Side-chain edits in a minibinder against a helix-turn-helix regulator

A single arginine, carried on a loop, stands out among the small polar and aliphatic residues of the site studied here. The target is a helix-turn-helix transcriptional regulator from Micrococcales, possibly one domain of the full protein, and the binder is a helical chain of 64 residues. All structures and binding effects described here are computed, and none is measured.

Target sequence: MPDSSTTPRGRTGRGDAPSPIRCHLDEVLAARGMTLTELSREAGISVTNLSLLKNNHVRAIRYSTLEALCRVLDCQPGDLLTHLADGEDPA

Starting design: SFYDEEVRKHSREELKEELREARKEFDIDADGLRDMLLAALKGEASEETQRIFKDVMEDIKAEQ

Structure prediction before any mutation:
Amino acid sequence: MPDSSTTPRGRTGRGDAPSPIRCHLDEVLAARGMTLTELSREAGISVTNLSLLKNNHVRAIRYSTLEALCRVLDCQPGDLLTHLADGEDPA
Amino acid sequence: SFYDEEVRKHSREELKEELREARKEFDIDADGLRDMLLAALKGEASEETQRIFKDVMEDIKAEQ
Repeated sequence: MPDSSTTPRGRTGRGDAPSPIRCHLDEVLAARGMTLTELSREAGISVTNLSLLKNNHVRAIRYSTLEALCRVLDCQPGDLLTHLADGEDPA
Repeated sequence: SFYDEEVRKHSREELKEELREARKEFDIDADGLRDMLLAALKGEASEETQRIFKDVMEDIKAEQ
């Protein structure tokens, strides 16, 4: 079953992909039943910044921000950020 | 969307302060933040919301 609506051919292999570091904040939040707004309040990070982080386009993140997220979410940095192998489709 | 609610709930100055904070958080200049923000908004926020965030980013860039 082709899913050409989600991975258009024109976007594959053309260069400037989003960051090869993927953020899994959505998955971690879902696993805990926590909303972005609740995380923002608990971690002291604006909802805008958290939303930017989850959209896989950040170029840097402070260790203090990682610590706060890991503390509130009870996870490790590797649960939030993974490195994708070359050749991933930037959807 | 969440972005549309942010625009409705916050003043332009509050949005600016959040985005100034984002610049420091992500260690990125105003052009980089604008590009990152527009990529995040694409397909998720109304055109009005995207325009508002673009305007806010231009204000931040002009203040430097």

At the outset, binder helix 1 lies against target V47 and S51, helix 2 runs from target S46 and T48 to R62 and T65, and helix 3 covers target L52, N55, H57 and V58. Every edit is in the binder, and each step is compared with the working design, the best one so far.

Step 1. F2->E + E6->I + E18->D + E21->D moves predicted binding upward. Binder position 2 trades packing on target V47 for hydrogen bonds to S51 and N55 and a salt bridge with K54, while the new I6 takes over V47. Binder D18 keeps target S46 but lets go of T48, and position 21 still only grazes N49. Pairing acid with lysine and isoleucine with valine plausibly helps, though no edit is isolated. All four enter the working design.

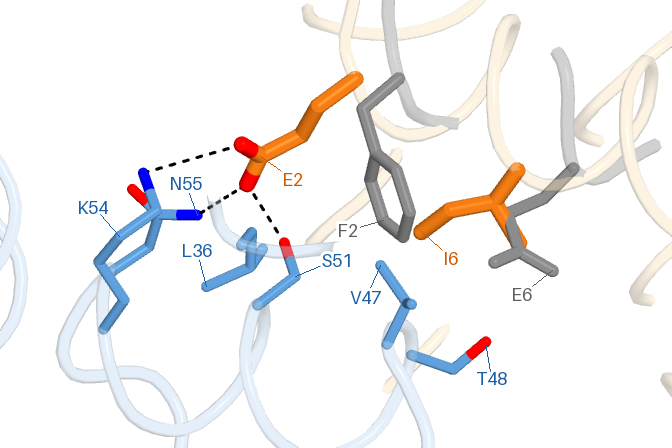
F2->E and E6->I near target V47, S51, K54 and N55, with old side chains gray, new ones orange and target residues blue. These views use one predicted model apiece and draw its polar contacts as dashes; the text counts only contacts that most of the models share.

Step 2. Y3->L + K24->P + F26->I + F53->S is expected to lower affinity. No reliable pose emerges, so new contacts cannot be read. The edits remove binder Y3 from target S51 and binder F26 from target N49, L52 and V58, and put a proline into helix 2. Any of these could be responsible, and the set is discarded.

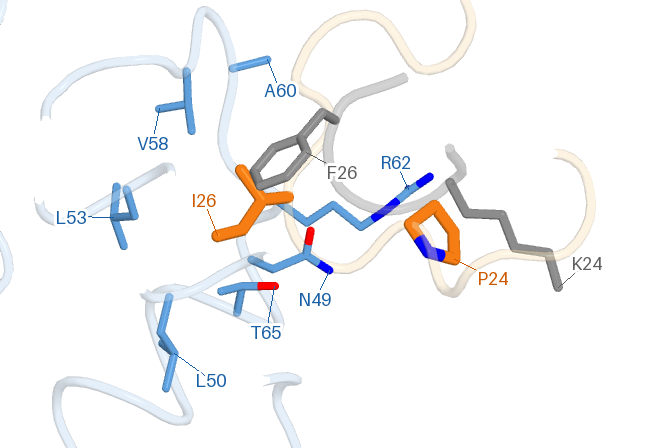
F26->I and K24->P near target N49, L53, V58 and R62.

Step 3. For predicted binding, Y3->F is beneficial. The binder ring gives up its hydrogen bond to target S51 but packs on both S51 and N55. Elsewhere, binder D21 gains a hydrogen bond to target N49, and E25 packs on that same residue. The ring appears to matter more than its hydroxyl, and the edit is kept.

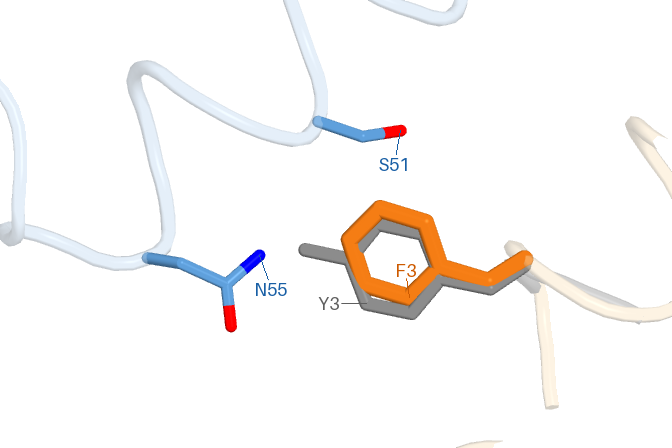
Y3->F beside target S51 and N55, with the old binder laid onto the new pose.

Step 4. E2->Y + A22->Q + K24->Y + E25->Y gives a much worse binder in the prediction. The pose changes, and binder positions 2, 22 and 24 make no lasting contact. Binder Y25 only brushes target N49 and V58, where the glutamate bonded to R62 and T65. Losing the salt bridges to target K54 and R62 together is a plausible cause, and the edits are dropped.

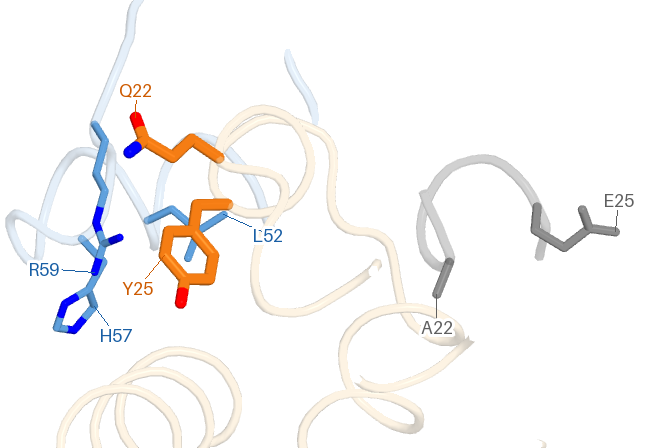
E25->Y and A22->Q with target L52, H57 and R59, the old binder laid onto the new pose.

Step 5. K24->E + E44->Q shifts computed binding upward. Binder Q44, in a loop, forms a hydrogen bond to target N55 that the glutamate lacked. Position 24 remains at the fringe of target R62, where an acid may suit better than a second positive charge. Either edit could account for the gain, and both are carried forward.

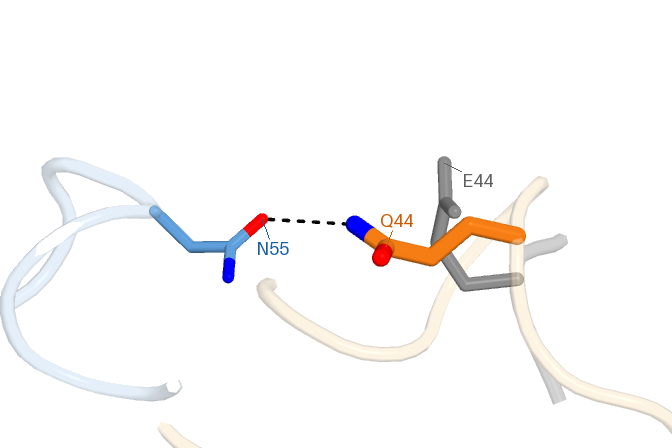
E44->Q beside target N55.

Step 6. E24->K + E25->T is expected to weaken binding. Binder T25 still touches target T65 and bonds through its backbone to R62, but it cannot form the glutamate's salt bridge. Binder D21 also loses its bonds to target N49 and R62. Removing two acids and restoring a lysine near the arginine probably costs more than the new backbone bonds return, and neither edit stays.

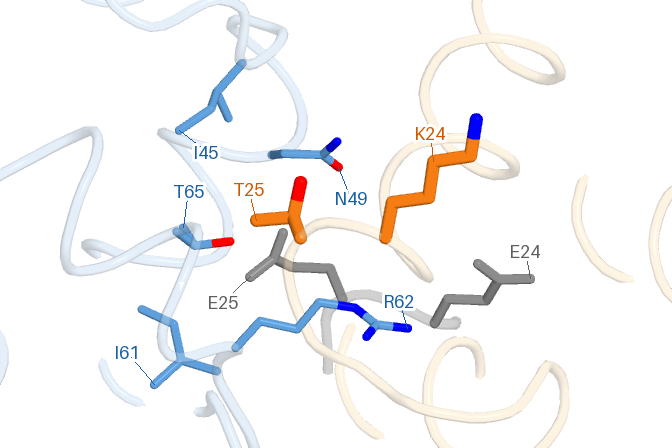
E25->T and E24->K near target N49, R62 and T65.

Step 7. For modelled binding, D18->E + L19->F is strongly detrimental. Both new binder residues still pack on target T48, though position 18 leaves S46. Further along, the salt bridge from binder D21 to target R62 disappears. The larger side chains may displace helix 2, but the local contacts hardly explain so large a loss. The pair is rejected.

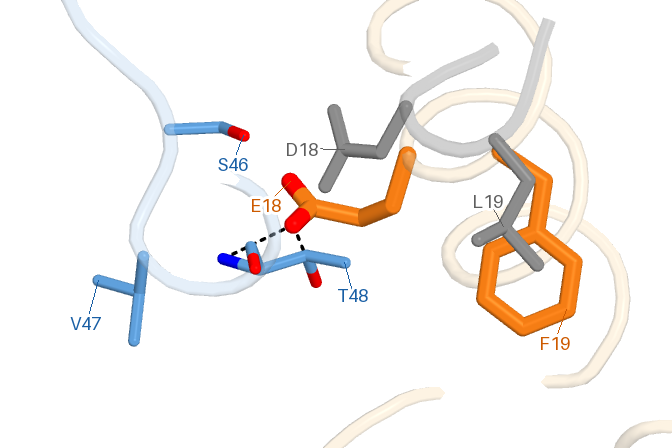
D18->E and L19->F against target S46, V47 and T48.

Step 8. D18->F + E25->D yields a far poorer predicted binder. Binder F18 packs on target S46 and T48 but cannot keep the hydrogen bond to T48. Binder D25, one carbon shorter than glutamate, bonds to target N49 and no longer holds R62 or T65, while D21 loses its bonds to N49 and R62. Charge without reach seems insufficient, although F18 may share the blame. Both edits are set aside.

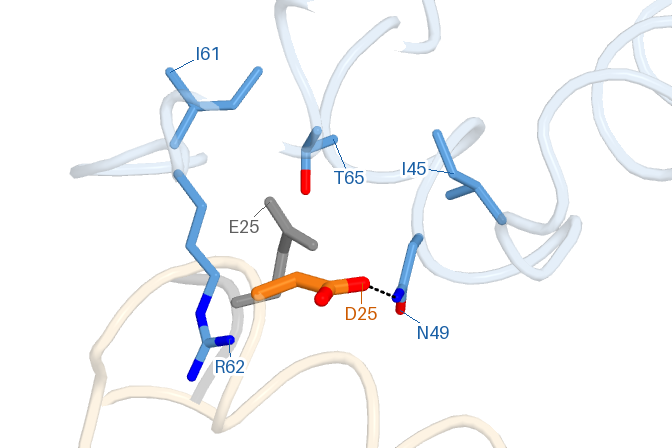
E25->D near target N49, R62 and T65.

Step 9. E2->F + R23->M leaves predicted binding about level. Binder position 2 exchanges its polar bonds to target S51 and K54 for packing on target L36 and V47, and position 23 stays off the interface. The two ways of engaging the target may be of similar worth, unless the methionine masks a difference. The working design is unchanged.

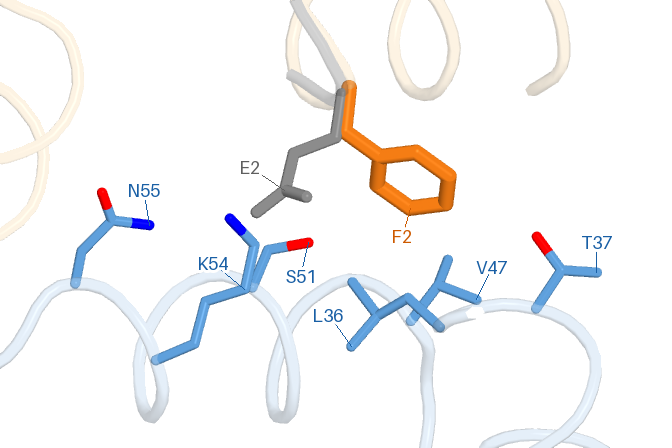
E2->F near target L36, V47, S51 and K54.

Step 10. E25->D + A39->Q is expected to lower affinity sharply. Binder D25 again bonds to target N49, keeping only a backbone link to R62, and D21 again loses both partners. Binder Q39 gives up the alanine's packing on target D16 and H57. The repeated pattern casts suspicion on the aspartate without isolating it, and the pair is dropped.

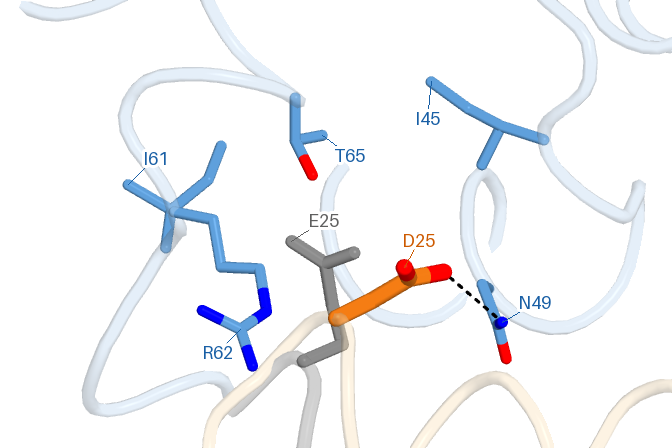
E25->D with target N49, R62 and T65.

Step 11. For computed binding, F3->L is detrimental. The binder's phenylalanine lies across target S51, L52 and N55, whereas leucine only skims S51 and N55. The hydrogen bond from binder Q44 to target N55 also goes. This surface appears to need a broad, flat side chain, so F3 remains.

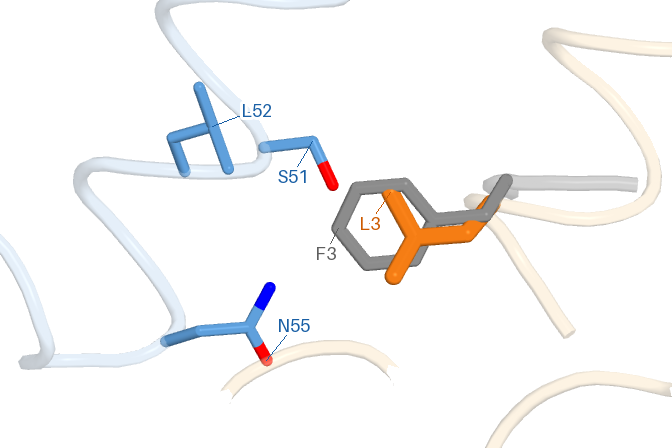
F3->L beside target S51, L52 and N55.

Step 12. E25->F brings essentially no change in predicted binding. The binder loses its salt bridges to target R62 and its hydrogen bond to T65, but the ring packs on target I45, N49 and T65, and binder F26 reaches target L53. Added packing apparently offsets the lost polar bonds, so a charge is not indispensable here. The working design retains E25.

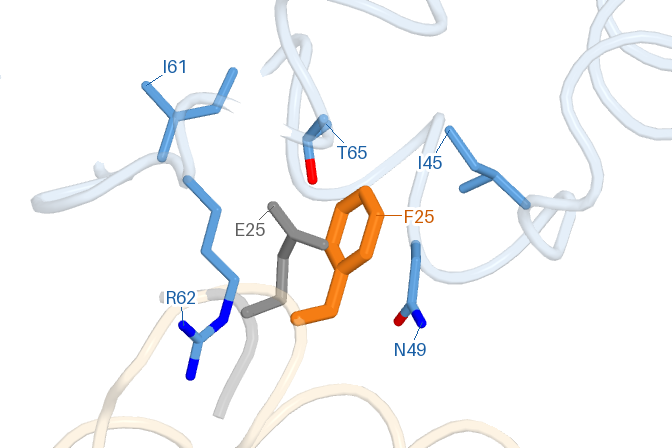
E25->F among target I45, N49, R62 and T65.

Step 13. D35->P + A39->T sends modelled binding steeply downward. Binder position 35 loses its faint contact with target D16, and T39 only grazes H57 where alanine packed on both. Binder D21 also releases target N49 and R62. Proline may distort helix 3, and branched threonine may fit the alanine's space poorly. Neither is kept.

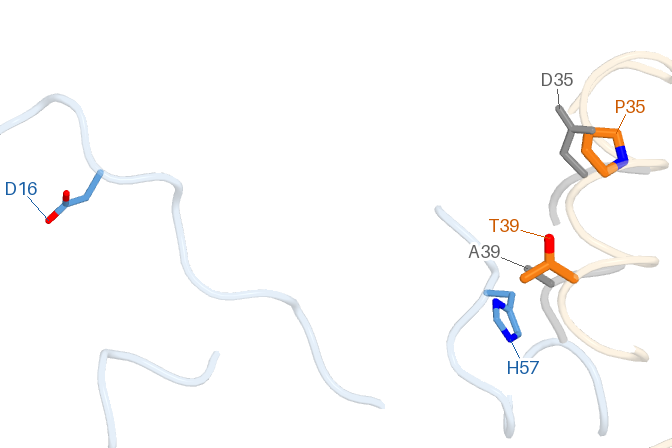
A39->T and D35->P near target D16 and H57.

Step 14. I6->R is expected to reduce affinity greatly. The binder's isoleucine packs on target V47, while arginine makes only glancing contact with V47 and T48. A flexible, charged side chain is presumably a poor cover for this nonpolar spot. Since the edit is made alone, the loss can be assigned to it, and I6 stays.

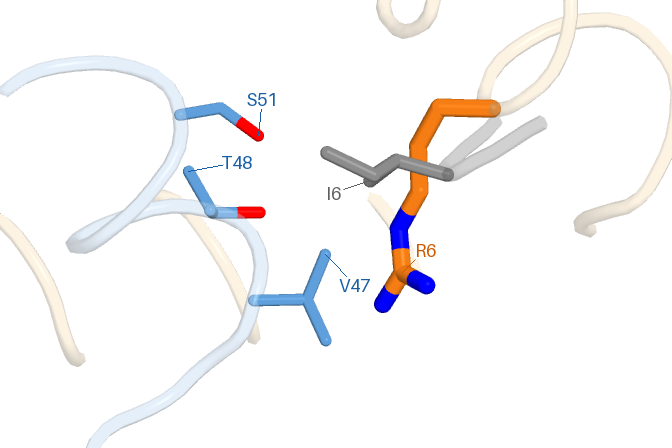
I6->R near target V47, T48 and S51.

Step 15. For predicted binding, A22->S + F26->Y is unfavorable. Both new binder hydroxyl-bearing residues bond to target N49, Y26 through the target's backbone. However, the ring stops packing on N49, binder E25 loses packing on N49 and T65, and D21 loses its salt bridge to R62. The added bonds seem not to repay the disturbance, and the edits are discarded.

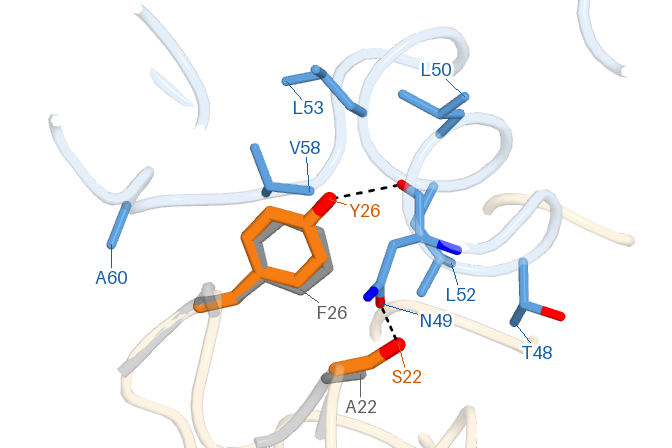
F26->Y and A22->S near target N49, L52, L53 and V58.

Step 16. F26->M + D27->K makes a much weaker binder by prediction. Binder M26 keeps target L52 and V58 but misses N49, and K27 loses the aspartate's light contact with target R59 and A60. Packing by binder F3, E25 and M36 also thins. Methionine may fill the ring's place incompletely, and lysine may be repelled by the target arginine. The pair is rejected.

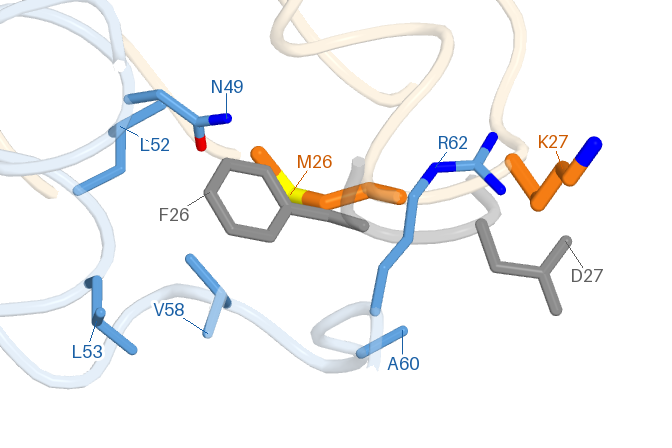
F26->M and D27->K near target N49, L52, V58 and R62.

Step 17. R23->M + L41->M moves computed binding upward. Neither binder position holds the target before or after. Binder F26 gains packing on target L53, while F3 leaves N55 and D18 leaves T48. The contacts do not explain the gain, which may arise within the binder's own fold. Both edits join the working design.

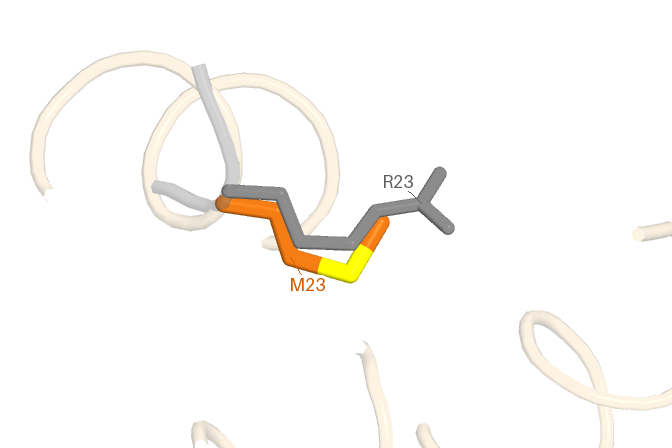
R23->M, with no target residue close enough to be drawn.

Step 18. M36->I + E58->A is expected to leave affinity roughly intact. Binder position 36 shifts from target L52 and V58 to H57, and binder position 58 remains away from the target. This edge of the nonpolar patch seems to tolerate another aliphatic shape. With no gain, the edits are not adopted.

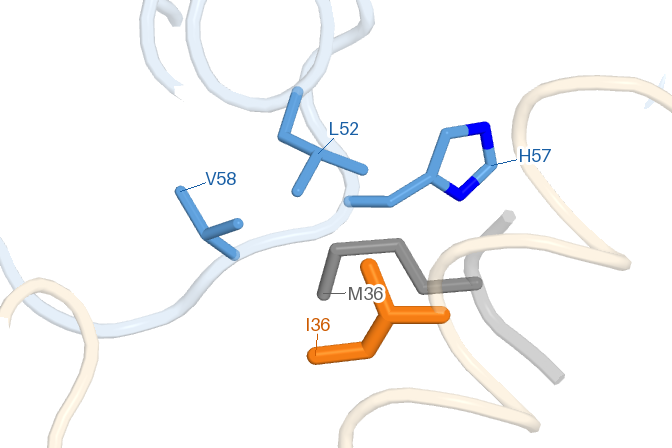
M36->I near target L52, H57 and V58.

Step 19. For predicted binding, F26->Y is strongly detrimental. Binder Y26 bonds to the backbone of target N49, as in step 15, and keeps L52 and V58. It loses packing on N49 and L53, and binder E25 also stops packing on N49. The hydroxyl is the only difference, and it probably prevents the ring from seating fully. F26 is retained.

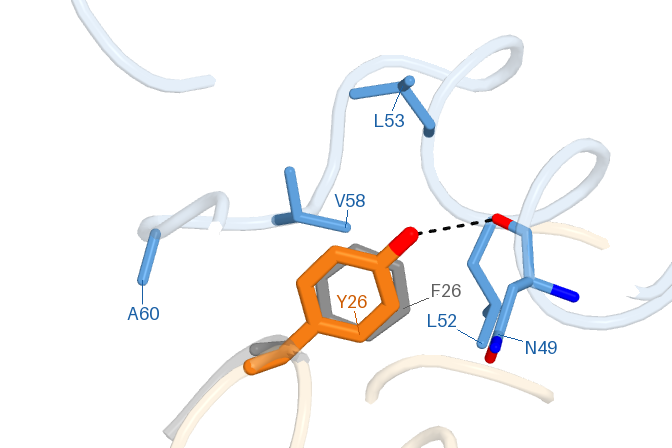
F26->Y among target N49, L52, L53 and V58.

The best design overall is that of step 17, which combines the edits of steps 1, 3, 5 and 17. It is predicted to bind far better than the start, and its interface is modelled with confidence.

Final design: SEFDEIVRKHSREELKEDLRDAMEEFDIDADGLRDMLLAAMKGQASEETQRIFKDVMEDIKAEQ

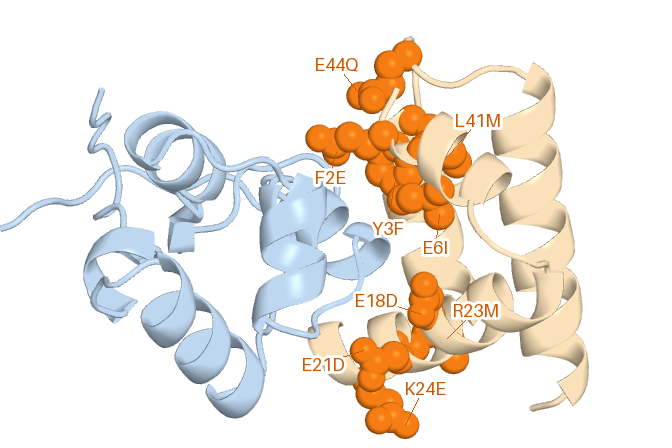
The final complex, with the target pale blue, the binder pale orange and side chains that differ from the start shown as orange spheres.

The predictions favor a nonpolar center with acidic residues on either side. Binder F26 covers target N49, L52, L53 and V58, supported by binder M36 and L37 on L52. On helix 1, they favor a plain aromatic ring at position 3 against target S51 and a nonpolar side chain such as I6 against V47. Binder E2 pairs with target K54 and S51, while D21 and E25 engage target R62 and N49, with E25 also reaching T65. Phenylalanine is a roughly even alternative at position 25, and possibly at position 2.

The clearest substitutions to avoid in the binder are tyrosine at 26, arginine at 6 and leucine at 3. Short side chains at 25, larger ones at 18, 19 or 39, and prolines within helices also accompany predicted losses, though only in combination with other edits.